Antibody substitutions at a helical surface of CutA

The binder covers a glutamate-rich helix near the start of the target, along with the end of a second helix and the loop that follows. That target is the divalent-cation tolerance protein CutA from the Parcubacteria group, and the binder is an antibody Fv. Every structure and outcome here is a computer prediction, with no assay behind it.

Target sequence: MTILYLVAANESEADEIAASLLEQKLIACAKKFETKSIFRWQGEIKKASEVILLLETEDRLFDEIEKEIAKVHSHKTFVLASIPTDKVSRGVKEWLEEELKQP

Starting antibody: VH: EVQLLESGGGLVQPGGSLRLSCAASGFLFGYYAMSWVRQAPGKGLEWVSAISSSGGSTYYADSVKGRFTISRDNSKNTLYLQMNSLRAEDTAVYYCAKVILLRRALSFWGQGTLVTVSS VL: DIVMTQSPDSLAVSLGERATINCKSSQSLFNSDYERNALAWYQQKPGQPPKLLIYWASNRASGVPDRFSGSGSGTDFTLTISSLQAEDVAVYYCQQSHSDLLTFGQGTKVEIK

The predicted pose of the binder on its target:
Amino acid sequence: MTILYLVAANESEADEIAASLLEQKLIACAKKFETKSIFRWQGEIKKASEVILLLETEDRLFDEIEKEIAKVHSHKTFVLASIPTDKVSRGVKEWLEEELKQP
Amino acid sequence: EVQLLESGGGLVQPGGSLRLSCAASGFLFGYYAMSWVRQAPGKGLEWVSAISSSGGSTYYADSVKGRFTISRDNSKNTLYLQMNSLRAEDTAVYYCAKVILLRRALSFWGQGTLVTVSS
Amino acid sequence: DIVMTQSPDSLAVSLGERATINCKSSQSLFNSDYERNALAWYQQKPGQPPKLLIYWASNRASGVPDRFSGSGSGTDFTLTISSLQAEDVAVYYCQQSHSDLLTFGQGTKVEIK
């Protein structure tokens, strides 16, 4: 299992991205969190209200997921980060195999 | 496969009312905005109304504002258009459409249902 | 409301030739957050519902043949069919979604000459 960390600009963007990835079986689950960000951009400190998605999937699907998100993300440069897992609880590997797009 | 099936059209007298329904399947209905678009016989497309994925925001063309009400029931995967105080100029085929906000476009359209407003 | 004006109203083109449809908006359709223009093109064949061809002015929707292309920015947009096929006989509509109040162009009928 790989968890992908994605920042979406707003709730509508997060919802449509999550829906599209689920419908295509590119992720098995999306966890959505509203957040307030403070960050550096072009030499300045900026603030934004944003949405974090944690996407539960497999590493083999990363490139396809990135390509789909790039078509629609409001930011030209967006944060998509892969967080590998070491161990998962019983049944999770079978759940992912059952729900995700087959190789 | 995505399917949108409109129903509830028919013949109605001026001043009357109709309720249109659009049954959706093959996609996560509650995650997408939806729209109604109409087309009078032999005429072009006219946008009528839109509703956000949650139903919290609604938008109307000036030609129908105050007379039509868009709503949705996400538990039934159904979009509605309540049409009151109907006029002859409301005669059209009414299409239900799936909105993809991130594309700023109406991605899928139903086959439409005919509403005829005539004495 | 943003007024969308298409030209020409009708167009006759020989098979295999280029068809060009223009669309003009009364306001800029540029979205600064997405750095794209909120302009879509639809095809409607006789007796069928409209079908999305182009979104964000120049992006082809899935399954749309490469002979269809969109271009333009601001207030002036173009749909081009590089080599007209018999199945391309239809009415074509542009549509803005820059405003929450969507509007369509009046349509352009494309026929075989």

Antibody residues are marked HC (heavy chain) or LC (light chain) and numbered sequentially along each chain; unmarked residues belong to the target. Each candidate is built from and compared with the current lead, initially the starting antibody.

Q: HC Tyr31 rests against target Asp15 and Ala19, and HC Ile100 grazes Glu16. What do HC Y31F and HC I100K do together?

A: They are predicted to destabilize the complex and are dropped. No reliable pose emerges, so neither the lost hydroxyl nor the added charge can be singled out.

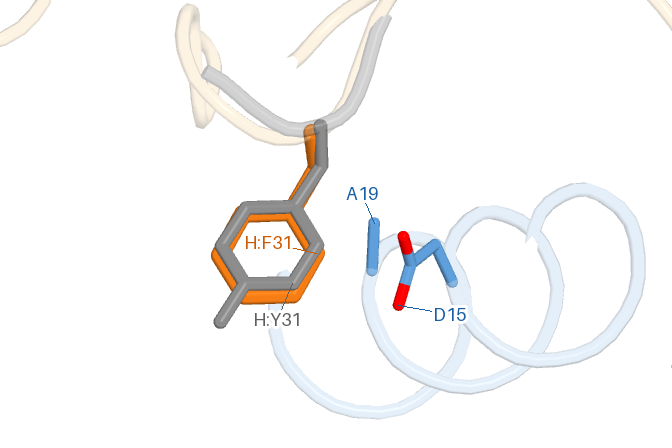
HC Y31F beside target Asp15 and Ala19, with the old side chain gray, the new one orange and target residues blue. Here and below, any dashes link polar atoms that lie close in one sampled model; a bond that most other predictions lack is treated as absent in the text.

Q: HC Leu28 lies against Ala19, Leu22 and Glu23, and LC Glu35 forms a salt bridge with Lys76. How does a candidate with HC L28F and LC E35D fare?

A: It is predicted to destabilize the complex, so the current lead stays. Both new residues keep their predecessors' contacts, and LC Arg36 gains a hydrogen bond to the His73 backbone. These contacts do not explain the decline.

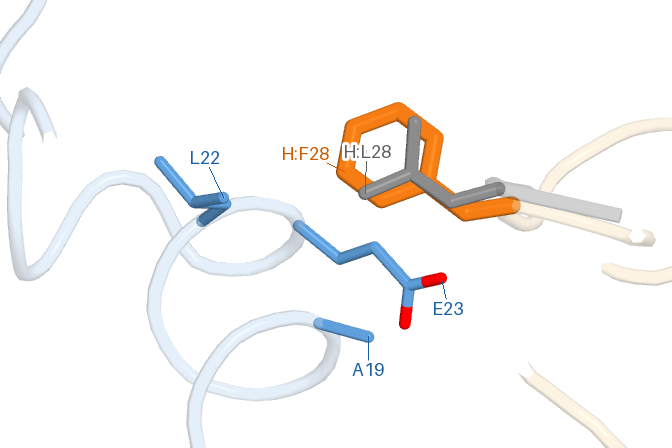
HC L28F with target Ala19, Leu22 and Glu23.

Q: HC Leu102 touches Glu13, Glu16 and Val72, and its backbone hydrogen-bonds to Glu16. What if HC L102W accompanies LC E35D, at the Lys76 salt bridge?

A: Strong destabilization is predicted, with no dependable pose. LC Asp35 was compatible with a pose in the previous candidate, so suspicion falls on the bulky tryptophan.

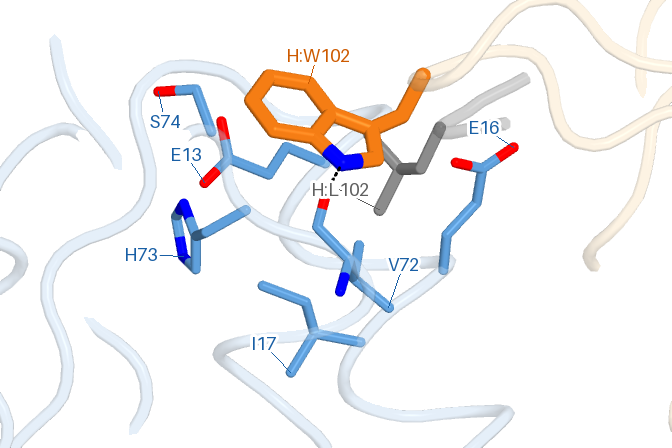
HC L102W among target Glu13, Glu16, Ile17 and Val72.

Q: HC Leu28 and HC Tyr31 both contact Ala19. What follows from HC L28F with HC Y31W?

A: This pair is predicted to destabilize the complex greatly. The antibody cannot be placed with confidence; two enlarged side chains may crowd the same stretch of helix.

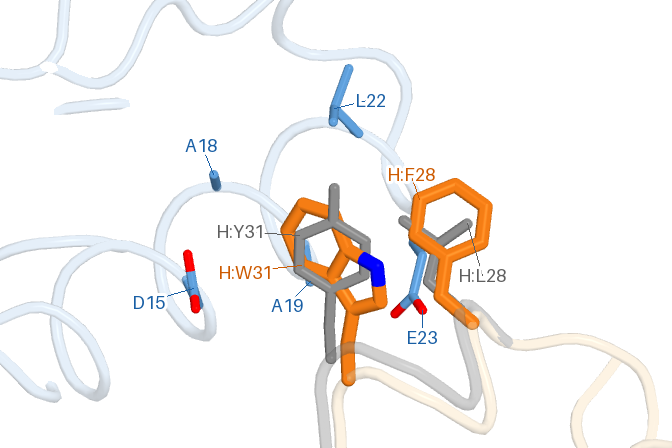
HC L28F and HC Y31W along target Asp15, Ala19, Leu22 and Glu23.

Q: HC Leu28 and HC Leu102 make backbone hydrogen bonds to Glu23 and Glu16, respectively. What about HC L28Y with HC L102P?

A: The prediction is a far less stable complex, without a trustworthy pose. Proline has no amide hydrogen to donate, which could break the bond to Glu16, although the tyrosine may also contribute.

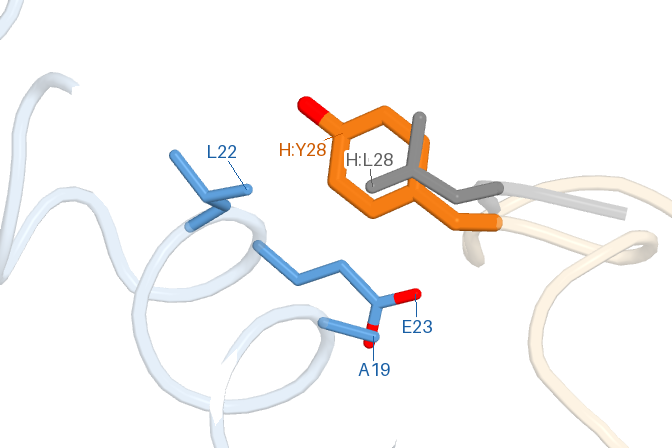
HC L28Y near target Ala19, Leu22 and Glu23.

Q: LC Asp33 only brushes Ser74 in the target loop. What does reversing its charge with LC D33R do?

A: Predicted stability is essentially unchanged, and the current lead stays. The arginine makes glancing contact with Ala9, Asn10 and Ser74, while LC Glu35 loses its salt bridge to Lys76. Any benefit of positive charge near this acidic surface may be offset by that loss.

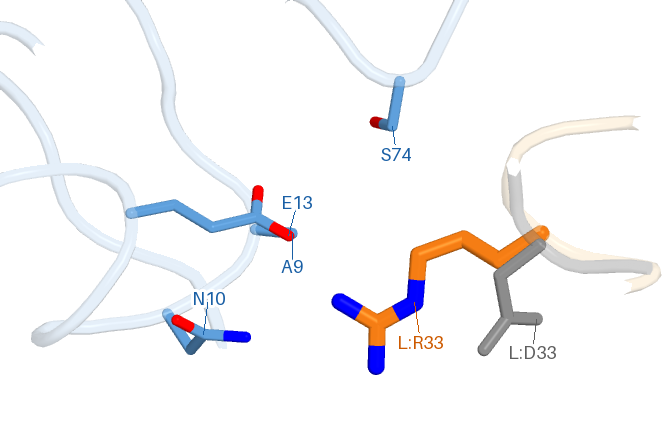
LC D33R with target Ala9, Asn10, Glu13 and Ser74.

Q: HC Tyr32 lies across Glu16, Ala19 and Glu23, hydrogen-bonding to Glu23, while LC Asp33 skims Ser74. How do HC Y32D and LC D33L perform?

A: They are predicted to destabilize the complex severely, and no convincing pose results. Aspartate would replace a broad ring with a negative charge between two glutamates, a plausible cause, though the leucine is not tested separately.

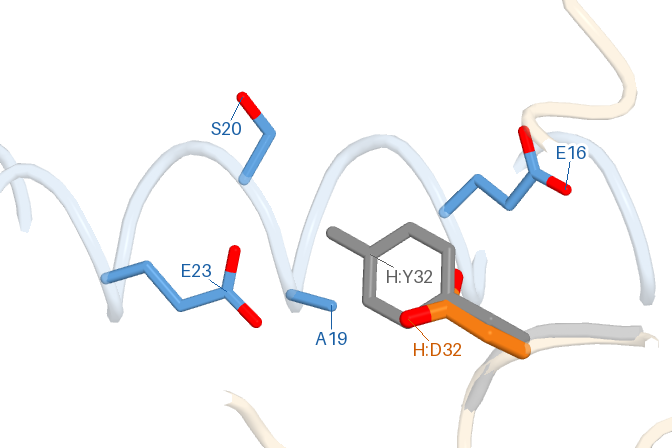
HC Y32D, laid onto the earlier design's pose, with target Glu16, Ala19 and Glu23.

Q: HC Tyr31 covers Asp15 and Ala19, and LC Asp33 sits at the edge of Ser74. What happens with HC Y31G and LC D33R?

A: The pair is predicted to stabilize the complex greatly, and this candidate becomes the current lead. HC Gly31 makes a backbone-to-backbone hydrogen bond with Glu16, while LC Arg33 touches Ala9 and forms a backbone hydrogen bond with Ser74. New hydrogen bonds join HC Ser53 to Asp15 and LC Tyr34 to Glu13, and HC Leu101 reaches Ser12, though the Lys76 salt bridge is lost.

Because LC D33R alone changes little, the glycine probably drives the gain, perhaps with the arginine's help. Removing the ring may let the antibody settle closer to the helix.

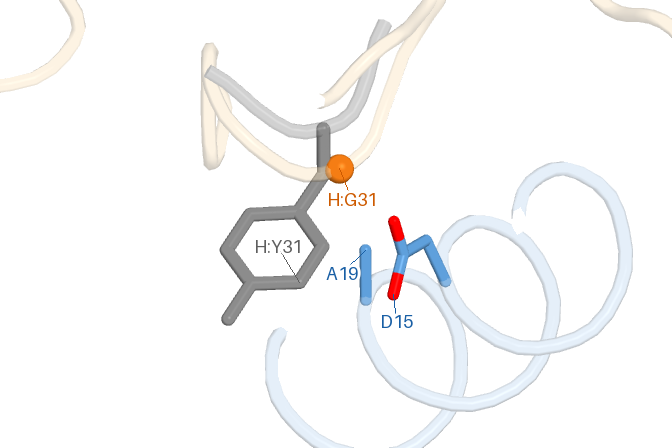
HC Y31G beside target Asp15 and Ala19.

Q: HC Gly31 now bonds to the Glu16 backbone, and HC Ser52 lightly contacts Ser12. What comes of HC G31S with HC S52F?

A: A large destabilization is predicted. HC Ser31 touches Asp15 but lacks the backbone bond, HC Phe52 still only grazes Ser12, and HC Leu101 shifts its packing from Ser12 to Glu16. Even a small side chain at HC 31 may obstruct close approach, although the phenylalanine could share the blame.

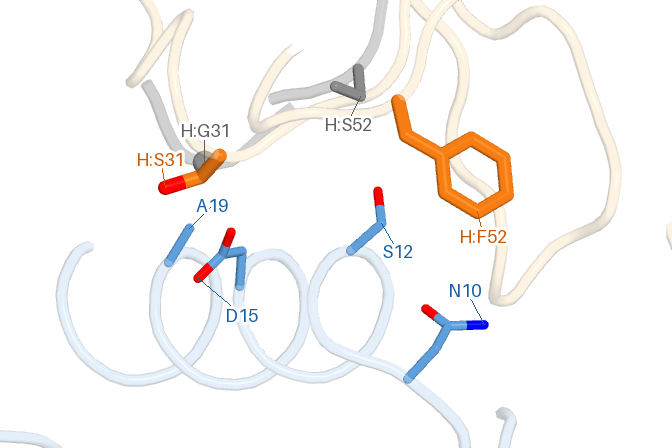
HC G31S and HC S52F with target Ser12, Asp15 and Ala19.

Q: HC Tyr32 hydrogen-bonds to Glu23, and HC Leu102 nestles among Glu13, Glu16, Ile17 and Val72. What is the effect of HC Y32L plus HC L102V?

A: These substitutions are predicted to destabilize the complex sharply, leaving no reliable pose. Leucine cannot supply the tyrosine's hydrogen bond and valine has less reach, so either could be responsible.

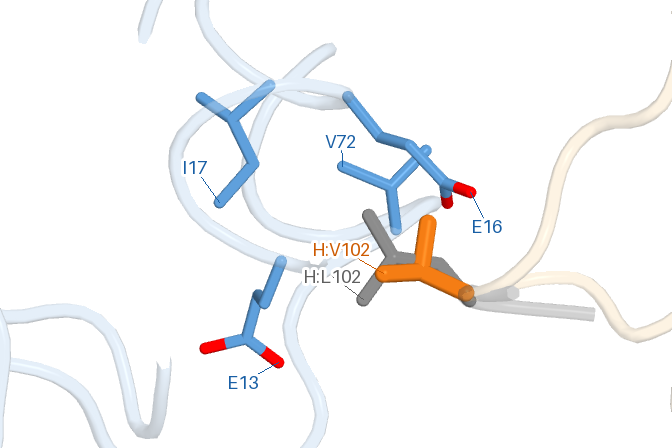
HC L102V near target Glu13, Glu16, Ile17 and Val72.

Q: LC Tyr34 hydrogen-bonds to Glu13 and leans on Ser74. What does LC Y34F, which removes its hydroxyl, do?

A: It is predicted to stabilize the complex and joins the current lead. The ring stays against Ser74, while LC Arg33 leaves Ala9 and forms a salt bridge with Glu13. Losing the hydroxyl apparently frees that glutamate for a charged partner.

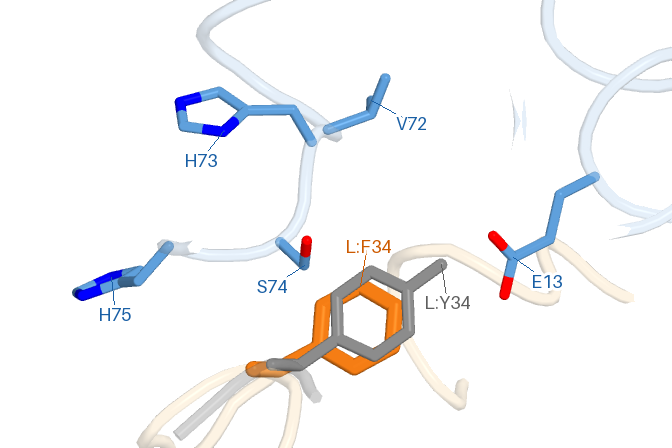
LC Y34F with target Glu13, Val72, His73 and Ser74.

Q: HC Gly31 and HC Leu101 both hydrogen-bond to Glu16 through their backbones, and the leucine touches Ser12. How does HC G31R with HC L101V fare?

A: The complex is predicted to be much less stable, and its pose is uncertain. Arginine might complement the acidic helix in charge, but its bulk, or valine's branching next to the backbone, may disrupt the close fit.

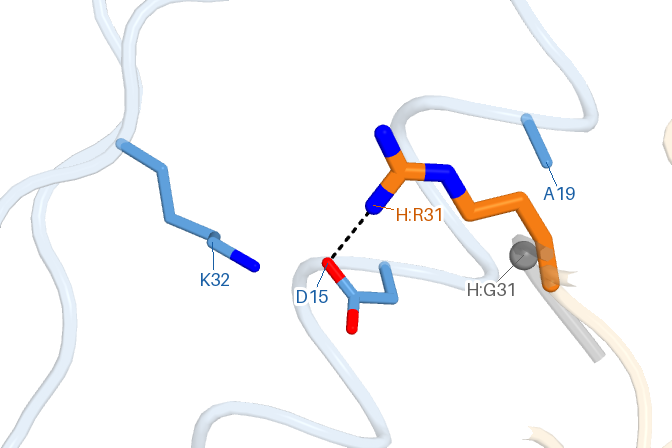
HC G31R near target Asp15, Ala19 and Lys32.

Q: HC Leu28 contacts Ala19, Leu22 and Glu23, and HC Gly31 meets the Glu16 backbone. What do HC L28Y and HC G31N bring?

A: They are predicted to destabilize the complex heavily, with no credible pose. Both add bulk against the helix, which may again prevent close approach.

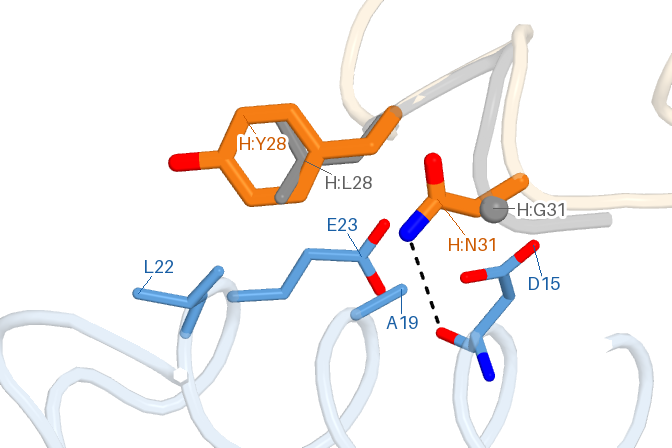
HC L28Y and HC G31N with target Asp15, Ala19, Leu22 and Glu23.

Q: HC Ile100 now rests on Glu16, and HC Leu102 contacts Glu13, Glu16, Ile17 and Val72. What results from HC I100T and HC L102E?

A: Together they are predicted to stabilize the complex, and both enter the current lead. HC Thr100 only skims Glu16. HC Glu102 keeps the backbone bond to Glu16 and forms a salt bridge with Lys71, despite the like charge of nearby Glu68. HC Leu101 gains contact with Glu16 and Val72, and HC Ser54 hydrogen-bonds to Glu11, while LC Arg33 loses its Glu13 salt bridge and LC Phe34 leaves Ser74. The Lys71 pairing is a likely benefit, but neither substitution is tested alone.

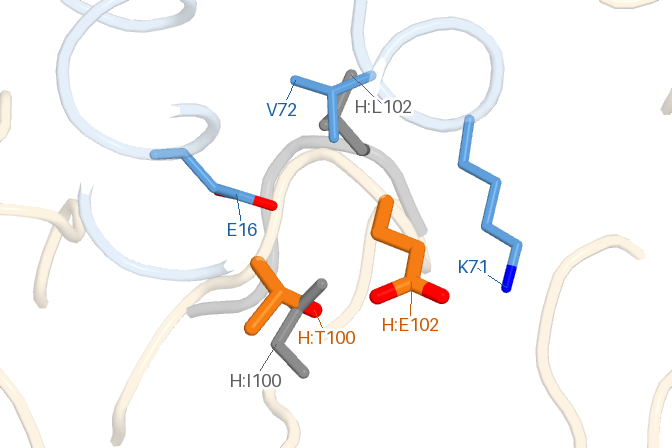
HC L102E and HC I100T, with the old binder laid onto the new pose, beside target Glu16, Lys71 and Val72.

Q: HC Glu102 pairs with Lys71, while LC Arg33 now hydrogen-bonds to the backbones of Ala70, His73 and His75. What about HC E102R with LC R33T?

A: Marked destabilization is predicted, and the current lead stays. HC Arg102 keeps the Glu16 backbone bond and touches Val72, but the salt bridge is gone. LC Thr33 contacts only Ser74, and HC Leu101 loses Glu13 and Val72. The candidate probably suffers from giving up polar anchors on both chains.

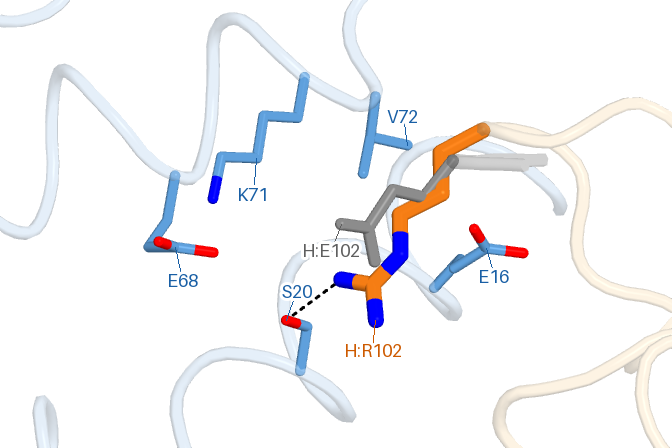
HC E102R among target Glu16, Glu68, Lys71 and Val72.

The best design overall carries HC Y31G, I100T and L102E with LC D33R and Y34F. It is predicted to form a far more stable complex than the starting antibody, with a confidently modelled interface.

Final antibody: VH: EVQLLESGGGLVQPGGSLRLSCAASGFLFGGYAMSWVRQAPGKGLEWVSAISSSGGSTYYADSVKGRFTISRDNSKNTLYLQMNSLRAEDTAVYYCAKVTLERRALSFWGQGTLVTVSS VL: DIVMTQSPDSLAVSLGERATINCKSSQSLFNSRFERNALAWYQQKPGQPPKLLIYWASNRASGVPDRFSGSGSGTDFTLTISSLQAEDVAVYYCQQSHSDLLTFGQGTKVEIK

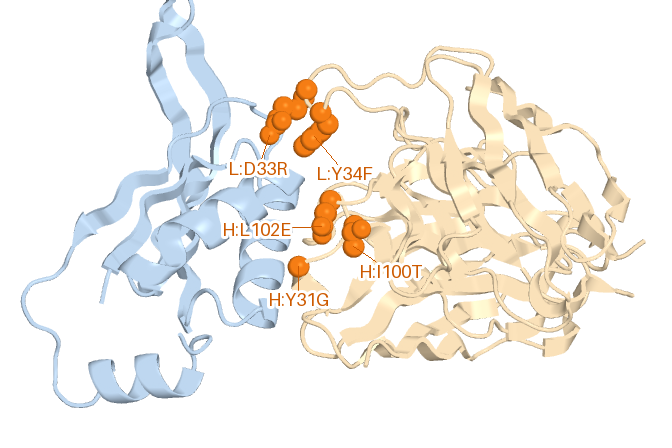
The whole final complex, with the target pale blue, the binder pale orange and side chains that differ from the start as orange spheres.

Along the acidic helix, the predictions favor a close fit: glycine at HC 31, leucine at HC 28 against Ala19 and Leu22, and tyrosine at HC 32 bonding to Glu23. Target Glu16 is central, hydrogen-bonding with the backbones of HC 31, 101 and 102. Serines at HC 53 and 54 suit Asp15 and Glu11, and leucine at HC 101 reaches from Ser12 to Val72.

At the second helix and loop, they favor glutamate at HC 102 facing Lys71, alongside threonine at HC 100. Arginine at LC 33 supplies hydrogen bonds to the target backbone, phenylalanine at LC 34 covers Lys71 and Val72, and glutamate at LC 35 pairs with Lys76 again in the final design.

The predictions discourage aromatic rings at HC 28, side chains at HC 31, replacing HC Tyr32, and tryptophan, proline, valine or arginine at HC 102. These warnings come from paired substitutions, so each is tentative.